Designing a nanobody against a Lachnospiraceae Fe2+/Zn2+ uptake regulation protein

The target is an Fe2+/Zn2+ uptake regulation protein from Lachnospiraceae, or possibly one domain of it: MSQEQVLKLLQDNGKRITQQRKILVDVILNGQWECCKEIYYEAAKRDLSIGMATVYRMMTTLEEIGVIERRCVFCIKENRDCIPK

The starting binder is a 126-residue nanobody: QVQLQESGGGLVMTGGSLRLSCAVSGRTFSISFIAWFRQAPGKEREFVSGMSWNRDRTYSADSVKDRFTISRDKTKNTVYLQMNSLKPEDTAVYYCAAPGPGRYVIIFRPESYAYWGQGTQVTVSS

Co-folded model of the target and the binder:
């Protein structure tokens, strides 16, 4: 599935396609990430206004629409790394 | 370590059915996802269908969602891919795969998967 296909899926699920969302989708799809902070670090190189909350919301949305699968929710320590919520 | 072994491939006529099996052995998954990928000659590996082990949630590529069904047998640690209404374009080597370490799987991306079976050939003739 390409970036264009993921962006279309986001639109089909009621999300406006902003430049920040285009950047985040590109970063997420072109790396292997252990946590949301790694994604944030890469995204911030392109747009410093992208915050951790924006990354968390994107990861939650991508899980809801079936682009990503979270491996273990209760194995993730909250408020540390890539714990969405 | 996780080991995956596919079986059930073969030659089948257009419109026919085939069931692939992926036997999972080694370390037990506490959080696990199993996916089927396929690779036709001259093409990239593509996602076919996947299933969360701990949640009753399945995923399928649009091209197969009406014809292929993924399931599992709780007693045999086996994931199945039921393929119906087969077409010549379904001809490929089919692989089952499991993700490596990490908190997220990008479901359709082969690079999210660390453990792969050897593959089983499916050939659909006219």
């Amino acid at each position: 599935m390409s970036q264009e296909q993921v962006l279309k899926l986001l639109q089909d699920n009621g999300k406006r396609i902003t430049q920040q969302r285009k950047i985040l989708v590109d970063v997420i799809l072109n790396g292997q990430w252990e946590c949301c902070k790694e994604i944030y670090y890469e995204a911030a190189k392109r747009d410093l206004s992208i915050g951790m909350a924006t990354v968390y919301r994107m990861m939650t949305t991508l899980e809801e629409i079936g682009v990503i699968e979270r491996r273990c929710v209760f194995c993730i320590k909250e408020n540390r790394d890539c714990i969405p919520k | 370590q996780v080991q995956l072994q596919e079986s059930g491939g073969g030659l089948v006529m257009t419109g026919g059915s085939l069931r692939l099996s992926c036997a999972v052995s080694g370390r037990t998954f506490s959080i696990s996802f199993i996916a089927w990928f396929r690779q036709a000659p001259g093409k990239e590996r593509e996602f076919v269908s996947g299933m969360s082990w701990n949640r009753d949630r399945t995923y399928s590529a649009d091209s197969v969602k009406d014809r292929f069904t993924i399931s599992r047998d709780k007693t045999k640690n086996t994931v199945y891919l039921q393929m119906n209404s087969l077409k010549p374009e379904d001809t490929a080597v089919y692989y089952c795969a499991a993700p490596g370490p990490g908190r997220y799987v990008i479901i359709f991306r082969p690079e999210s998967y660390a453990y792969w079976g050897q593959g089983t050939q499916v050939t659909v003739s006219s």

The site centers on a target strand, I68 to R70, and its flanking residues V67 and R71. The nanobody's CDR3 loop runs alongside, pairing backbone to backbone through R103, V105 and I107, while Y104 and I106 reach hydrophobic residues on nearby target helices. From CDR2, S52, R55 and Y59 converge on the target's acidic E69. Numbering is sequential along each chain and follows no antibody scheme.

All structures and binding effects here come from computation, not from experiment. Each round makes its substitutions in the parent sequence, the best design so far, and is compared with it.

1. With F33W/P99I/G100L, predicted binding is reduced. In the parent, F33 of CDR1 rests on target E69, while in CDR3 P99 grazes target R71 and G100 hydrogen-bonds to it through the backbone. The variant has no reliable modelled pose, so its contacts are unknown. Replacing a rigid proline and a flexible glycine together may disturb the loop's shape.

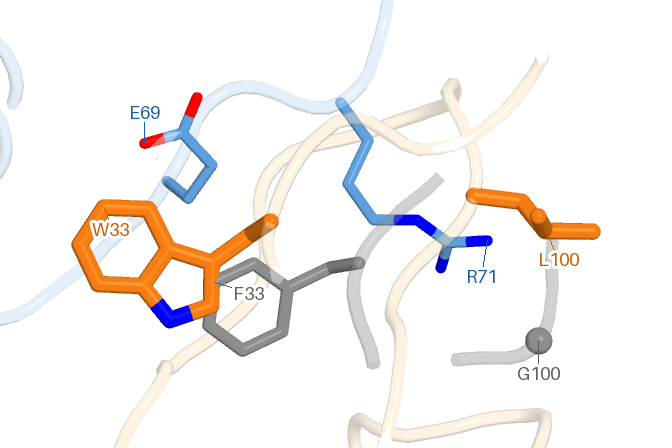
F33W and G100L near target E69 and R71, with old side chains in gray, new ones in orange and target residues in blue. Throughout, dashed lines are the polar contacts of just the one model drawn; the text follows the consensus of the predictions, so the two can differ.

2. R103N/F108W, both in CDR3, leaves predicted binding essentially unchanged. N103 keeps the backbone pairing with target R71 and trades packing on I76 for contacts with E34 and C75. W108 still touches target M1 but loses V6 and V67. Elsewhere, binder Y104 gains a hydrogen bond while G102 and R109 lose bonds. These exchanges seem to cancel, and the parent stays.

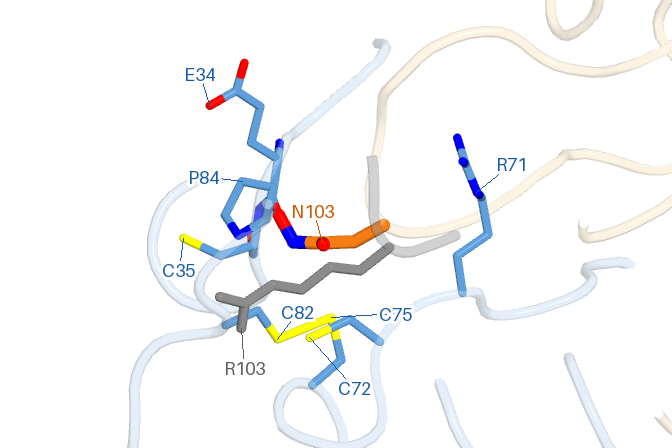
R103N with target E34, C35, R71 and C75.

3. P99D/G100W/I107H is computed to be unfavorable, and the complex cannot be modelled with confidence. The parent's I107 pairs its backbone with target V67 and lies across V67, I68 and E69. Isoleucine suits an extended strand, and the more polar histidine may fit less well, though the changes at binder 99 and 100 could equally be responsible.

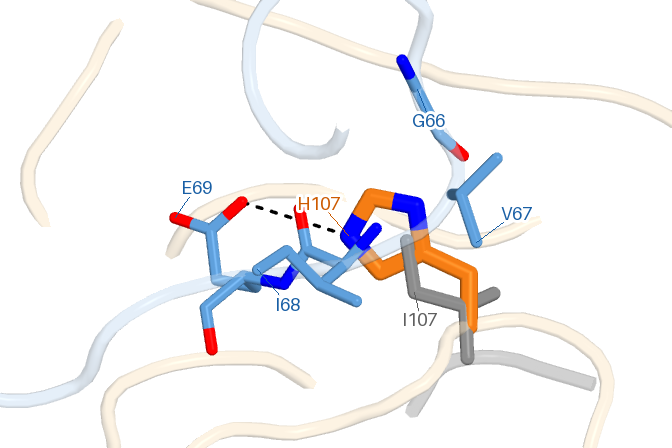
I107H beside target G66, V67, I68 and E69.

4. S52Y/R103W/F108M gives a predicted loss. The small S52 of CDR2 normally hydrogen-bonds to target E69, and a tyrosine would put its hydroxyl much farther out. R103, which packs on target I76, also becomes a bulky ring, while F108 gives up its ring beside target M1. Crowding is plausible, but no dependable pose emerges to test that idea.

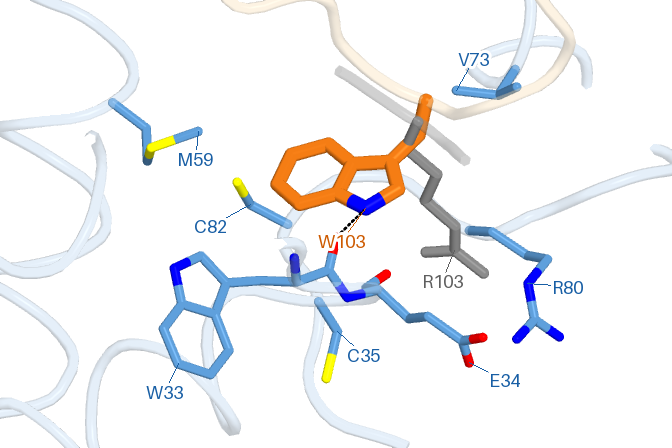
R103W with target W33, E34, C35 and M59.

5. Predicted binding falls with G102I/F108V/R109L, and the binder's placement becomes uncertain. In the parent, G102 makes a backbone hydrogen bond to target R71, F108 covers M1, V6 and V67, and R109 bonds to the backbone of L29 and G31. Valine has less reach than phenylalanine, and a leucine side chain cannot donate hydrogen bonds. Either could contribute, as could the branched residue at 102.

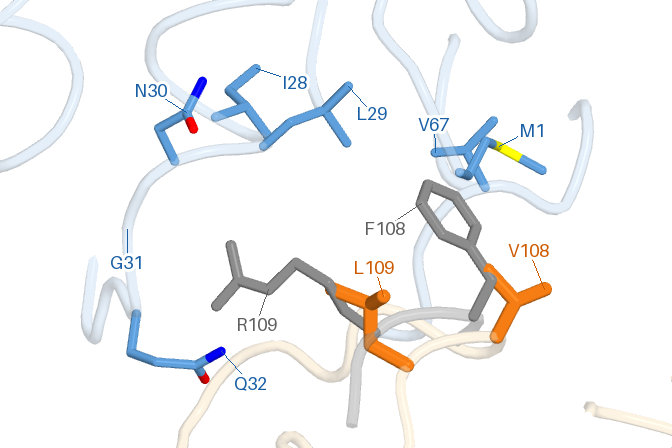
R109L and F108V near target M1, L29, G31 and V67.

6. Y104V/I106L also comes out as a predicted loss, without a trustworthy pose. Y104 normally packs against target M59, I68 and R70, and I106 against I28 and L29. Leucine preserves size and hydrophobicity, whereas valine removes a whole aromatic ring. That makes Y104V the likelier cause, although the pair is not separated here.

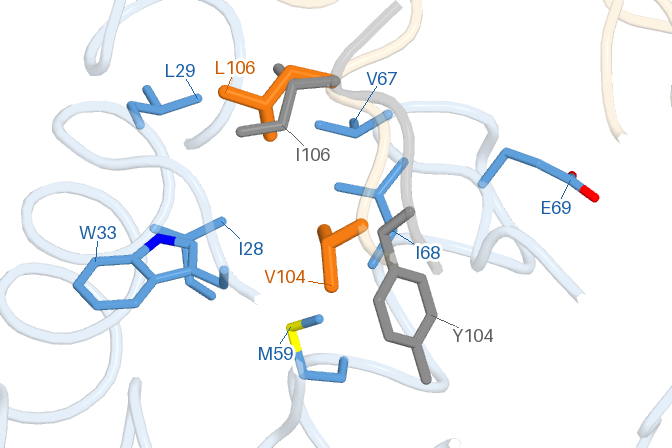
Y104V and I106L among target I28, L29, M59 and I68.

7. For I31K/S52R/F108L, predicted binding is reduced. I31 of CDR1 has no lasting target contact to lose. Arginine at 52 might seem a good partner for target E69, but it is far longer than serine, and binder R55 already supplies a positive charge there. Leucine also shrinks the side chain facing target M1. The model settles on no pose, so these remain possible explanations.

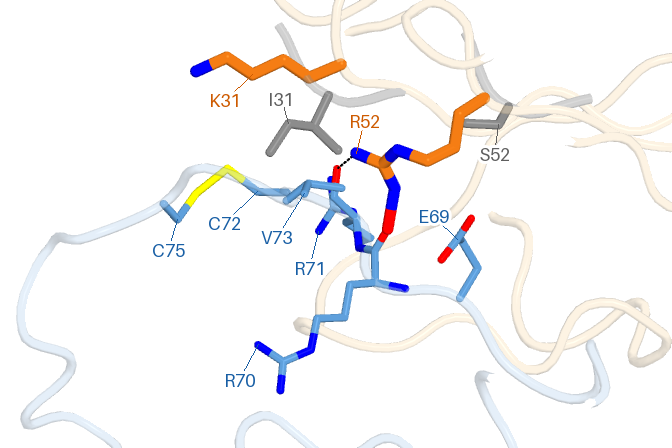
S52R and I31K near target E69, R70, R71 and C72.

8. The combination P99L/V105S/R109I is computed to be unfavorable, with its docking unresolved. V105 pairs its backbone with target E69 and packs on R71. Serine could make the same backbone bonds but favors a strand less strongly. The variant also gives up the proline at 99 and the side chain that bonds to target L29 and G31, so the cause cannot be narrowed down.

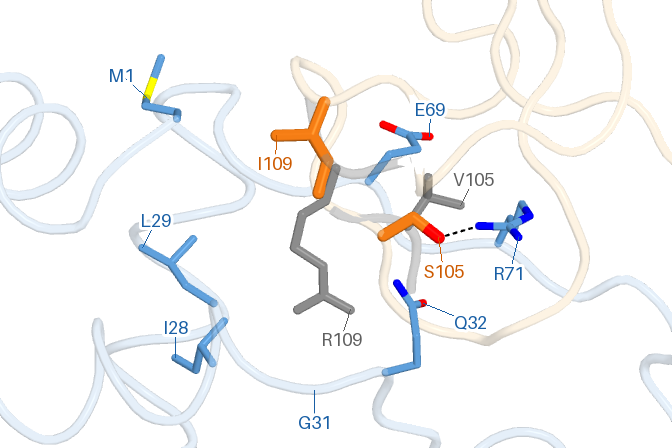
V105S and R109I with target L29, G31, E69 and R71.

9. F33Y/S52T/F108Y lowers predicted binding. These are modest changes: a hydroxyl on each ring and a methyl on the serine. Binder F33 and S52 both meet target E69, where room may be limited, and F108 faces nonpolar target side chains that offer a hydroxyl little. No reliable pose shows which addition matters.

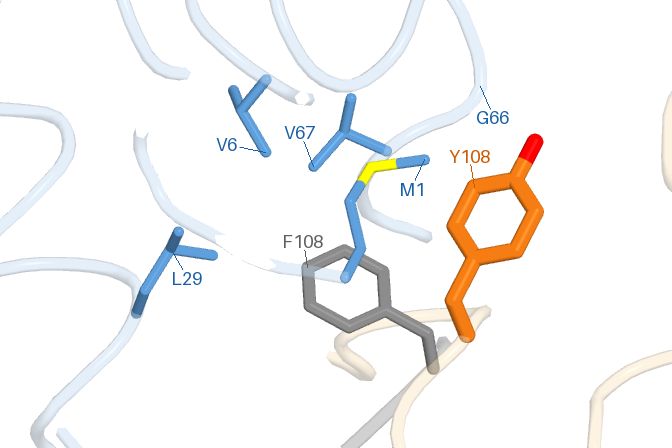
F108Y near target M1, V6 and V67.

10. R55Y/I107Y brings a predicted loss and no convincing model of the complex. R55 in CDR2 forms salt bridges with target E63 and E69, which a neutral tyrosine cannot replace. The other tyrosine puts a large ring where I107 lies against target V67 to E69. Lost charge pairing and a poorer fit are both reasonable suspects.

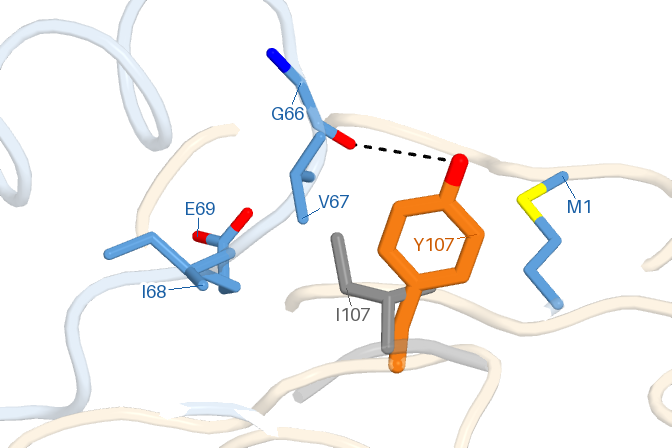
I107Y beside target G66, V67, I68 and E69.

11. With R103E/E111S, predicted binding is about the same. Despite the charge reversal, E103 keeps the backbone pairing with target R71, adds another with E34, and contacts C35, C82 and I83. Position 111 of CDR3 only brushes target Q32, before and after. In this parent, the backbone at 103 appears to matter more than the charge. The starting design remains the parent sequence.

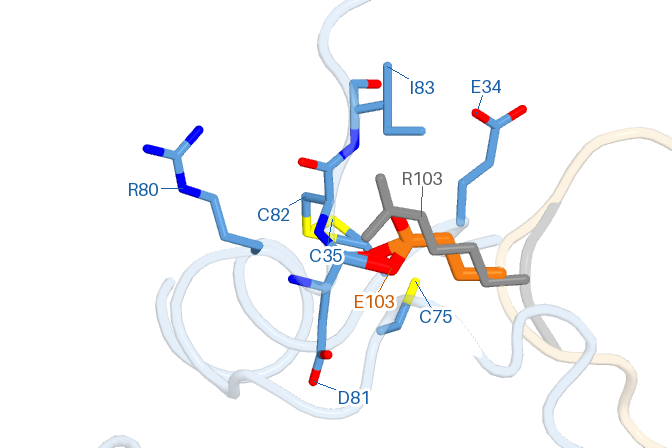
R103E with target E34, C35, C82 and I83.

12. G102L/I106L/R109K produces a large predicted gain. L102 trades glycine's backbone bond to target R71 for packing on Q32, W33 and E34. L106 keeps target I28 and L29 and adds I68, while K109 retains the hydrogen bond to the L29 backbone but not to G31. Binder R103 and Y104 also gain hydrogen bonds with target E34 and W33, so CDR3 now engages that loop as well as the strand. This broader fit probably explains the gain, though no substitution can claim it alone. The presence of I106L here strengthens the suspicion against Y104V in round 6. All three substitutions enter the parent sequence.

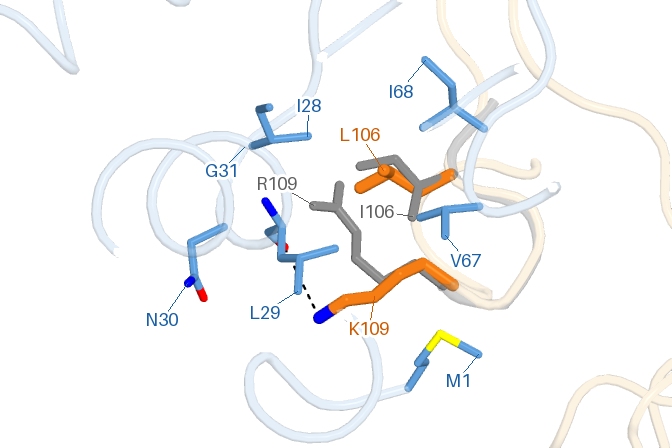
I106L and R109K near target I28, L29, G31 and I68.

13. Predicted binding is improved by F33L/N54F. L33 only skims target E69, where phenylalanine packed against it, and position 54 in CDR2 has no persistent target contact as either residue. Neighboring R55 gains a hydrogen bond to the backbone of target R70. The direct contacts do not explain the gain, which may reflect a shift in the binder's loops. Both substitutions are carried forward.

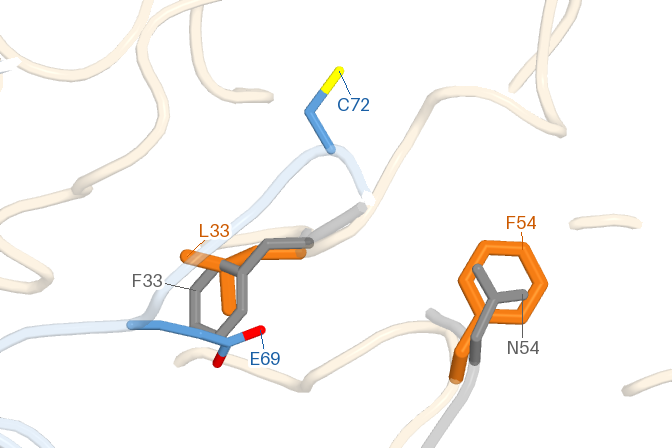
F33L and N54F near target E69 and C72.

14. P101S/Y104F is computed to be strongly unfavorable. S101 keeps proline's backbone bond to target R71. F104 still packs on target E34, C35, M59 and R70, but loses C36, I68 and both the packing and backbone pairing with W33. Binder L102 also leaves W33, and R103 now sits with its charge close to the like-charged target R70. Removing the tyrosine hydroxyl, the proline's rigidity or both seems to unseat this part of CDR3.

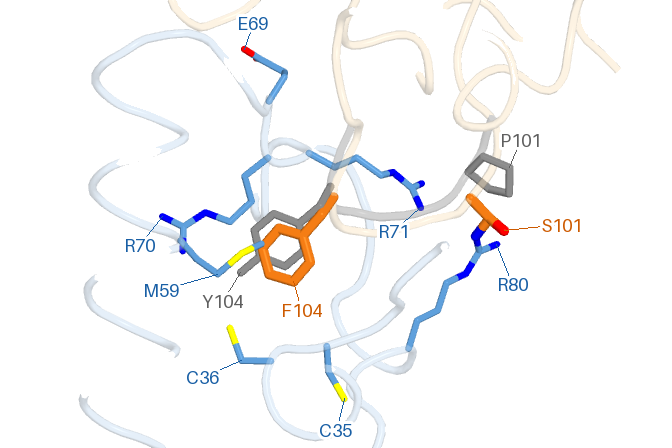
Y104F and P101S with target C35, C36, M59, R70 and R71.

15. A large predicted loss follows I31T/R103S. Position 31 stays clear of the target. S103 retains contact with target E34 and the pairing with R71, but lacks arginine's packing on R70 and its hydrogen bond to the K77 backbone. The salt bridge from binder R55 to target E69 also disappears, as do the contacts of S32 and P101 with target R71. Position 103 accepted other residues in the starting design, so arginine's reach may matter more in this parent, though I31T could contribute.

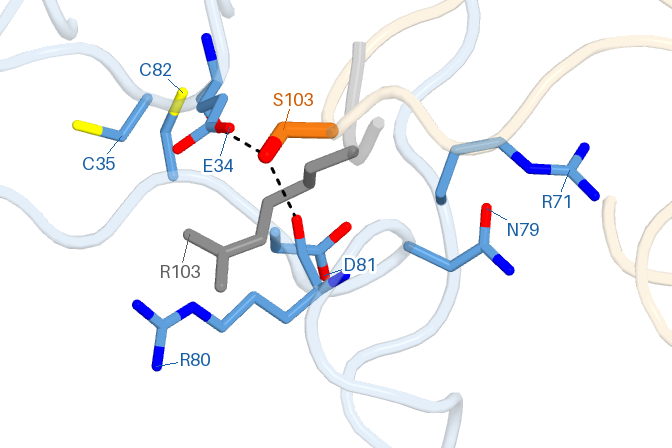
R103S near target E34, C35 and R71.

16. F29Y/S32N, both in CDR1, reduces predicted binding. Y29 loses the ring's packing on target F74, and N32 merely grazes target C72, whereas serine sat against R71. The R55 salt bridge to target E69 goes too, along with the backbone bonds from P101 to target R71 and Y104 to target W33. These peripheral CDR1 contacts may help hold the other loops in place.

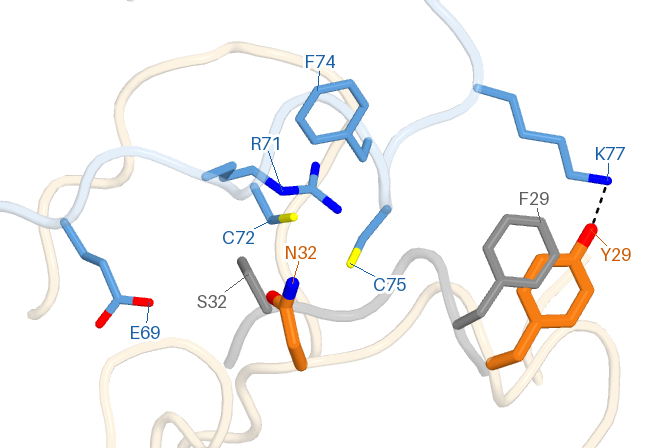
S32N and F29Y near target R71, C72 and F74.

17. Predicted binding drops sharply with L33F/L102Y/R103E. The restored F33 packs on target E69 again. Y102 touches target Q32 and E34 but misses W33, and Y104 loses its backbone pairing with W33. E103 pairs with target E34 and R71 but gives up R70 and K77, while binder R55 and P101 each lose a hydrogen bond. R103E was tolerated in round 11, so its effect may depend on context, or the other substitutions may account for the loss.

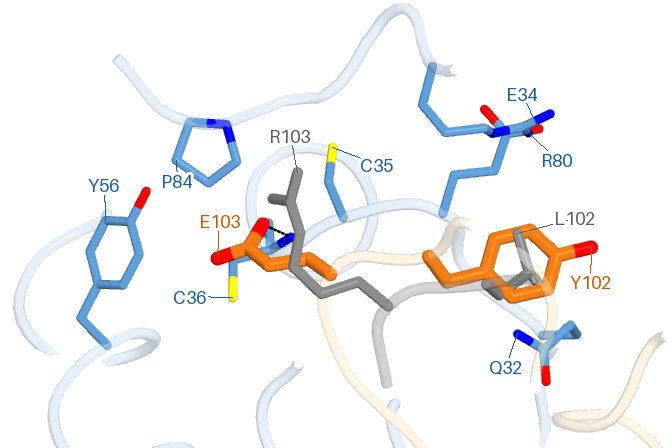
R103E and L102Y with target Q32, E34, C35 and C36.

18. F54N/L102G, which restores two starting residues, gives a large predicted loss. N54 picks up packing on target C72, but G102 has no side chain to lay against Q32, W33 and E34. Binder R103 loses its backbone bond to target E34, and R55 loses its links to E69 and R70. This supports an anchoring role for L102, although the change at 54 may share responsibility.

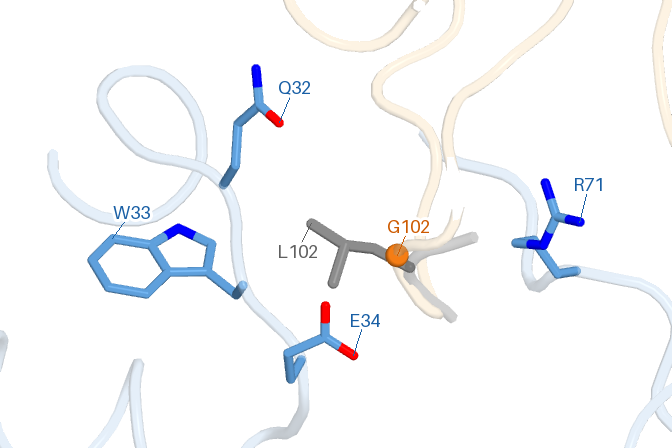
L102G beside target Q32, W33, E34 and R71.

The best design overall is the parent sequence from round 13, carrying F33L/N54F/G102L/I106L/R109K. Its modelled interface is confident, and its predicted binding is greatly improved over the start.

The final sequence is: QVQLQESGGGLVMTGGSLRLSCAVSGRTFSISLIAWFRQAPGKEREFVSGMSWFRDRTYSADSVKDRFTISRDKTKNTVYLQMNSLKPEDTAVYYCAAPGPLRYVLIFKPESYAYWGQGTQVTVSS

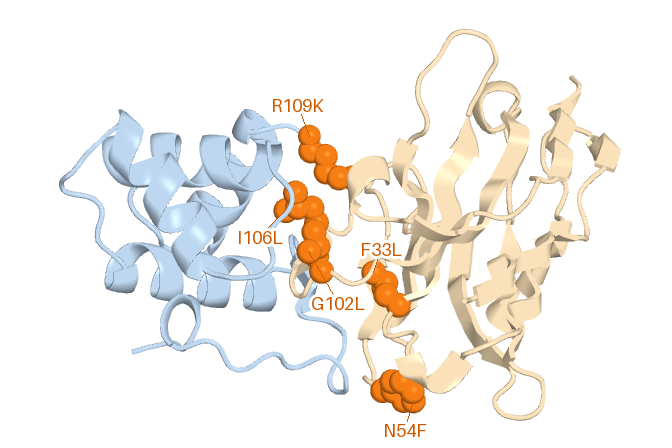
The whole final complex, with the target in pale blue, the binder in pale orange and side chains that differ from the start as orange spheres.

The predictions favor a binder whose CDR3 pairs with the target backbone at V67, E69 and R71, using R103, V105 and I107, and also reaches the target loop from Q32 to E34. Leucine at binder 102 covers that loop, and tyrosine at 104 spans target W33, M59, I68 and R70. Leucine at 106 suits the hydrophobic patch of target I28, L29 and I68. The best design also has F108 against target M1, a hydrogen-bond donor at 109 for the L29 backbone, and a long arginine at 103 reaching K77.

Around target E69, the models favor polar partners: a small serine at binder 52, a positive arginine at 55 and a tyrosine at 59. Binder R57 bonds to the backbone of target E63 and E64, while F29 and S32 support the edge at target F74 and R71. L33 and F54 are favored as a pair, for reasons the contacts leave unclear.

The predictions argue against enlarging binder 52, putting rings at 107, replacing Y104 or the prolines at 99 and 101, and returning 102 to glycine. Each of these was tried only alongside other substitutions, so they are cautions rather than isolated effects.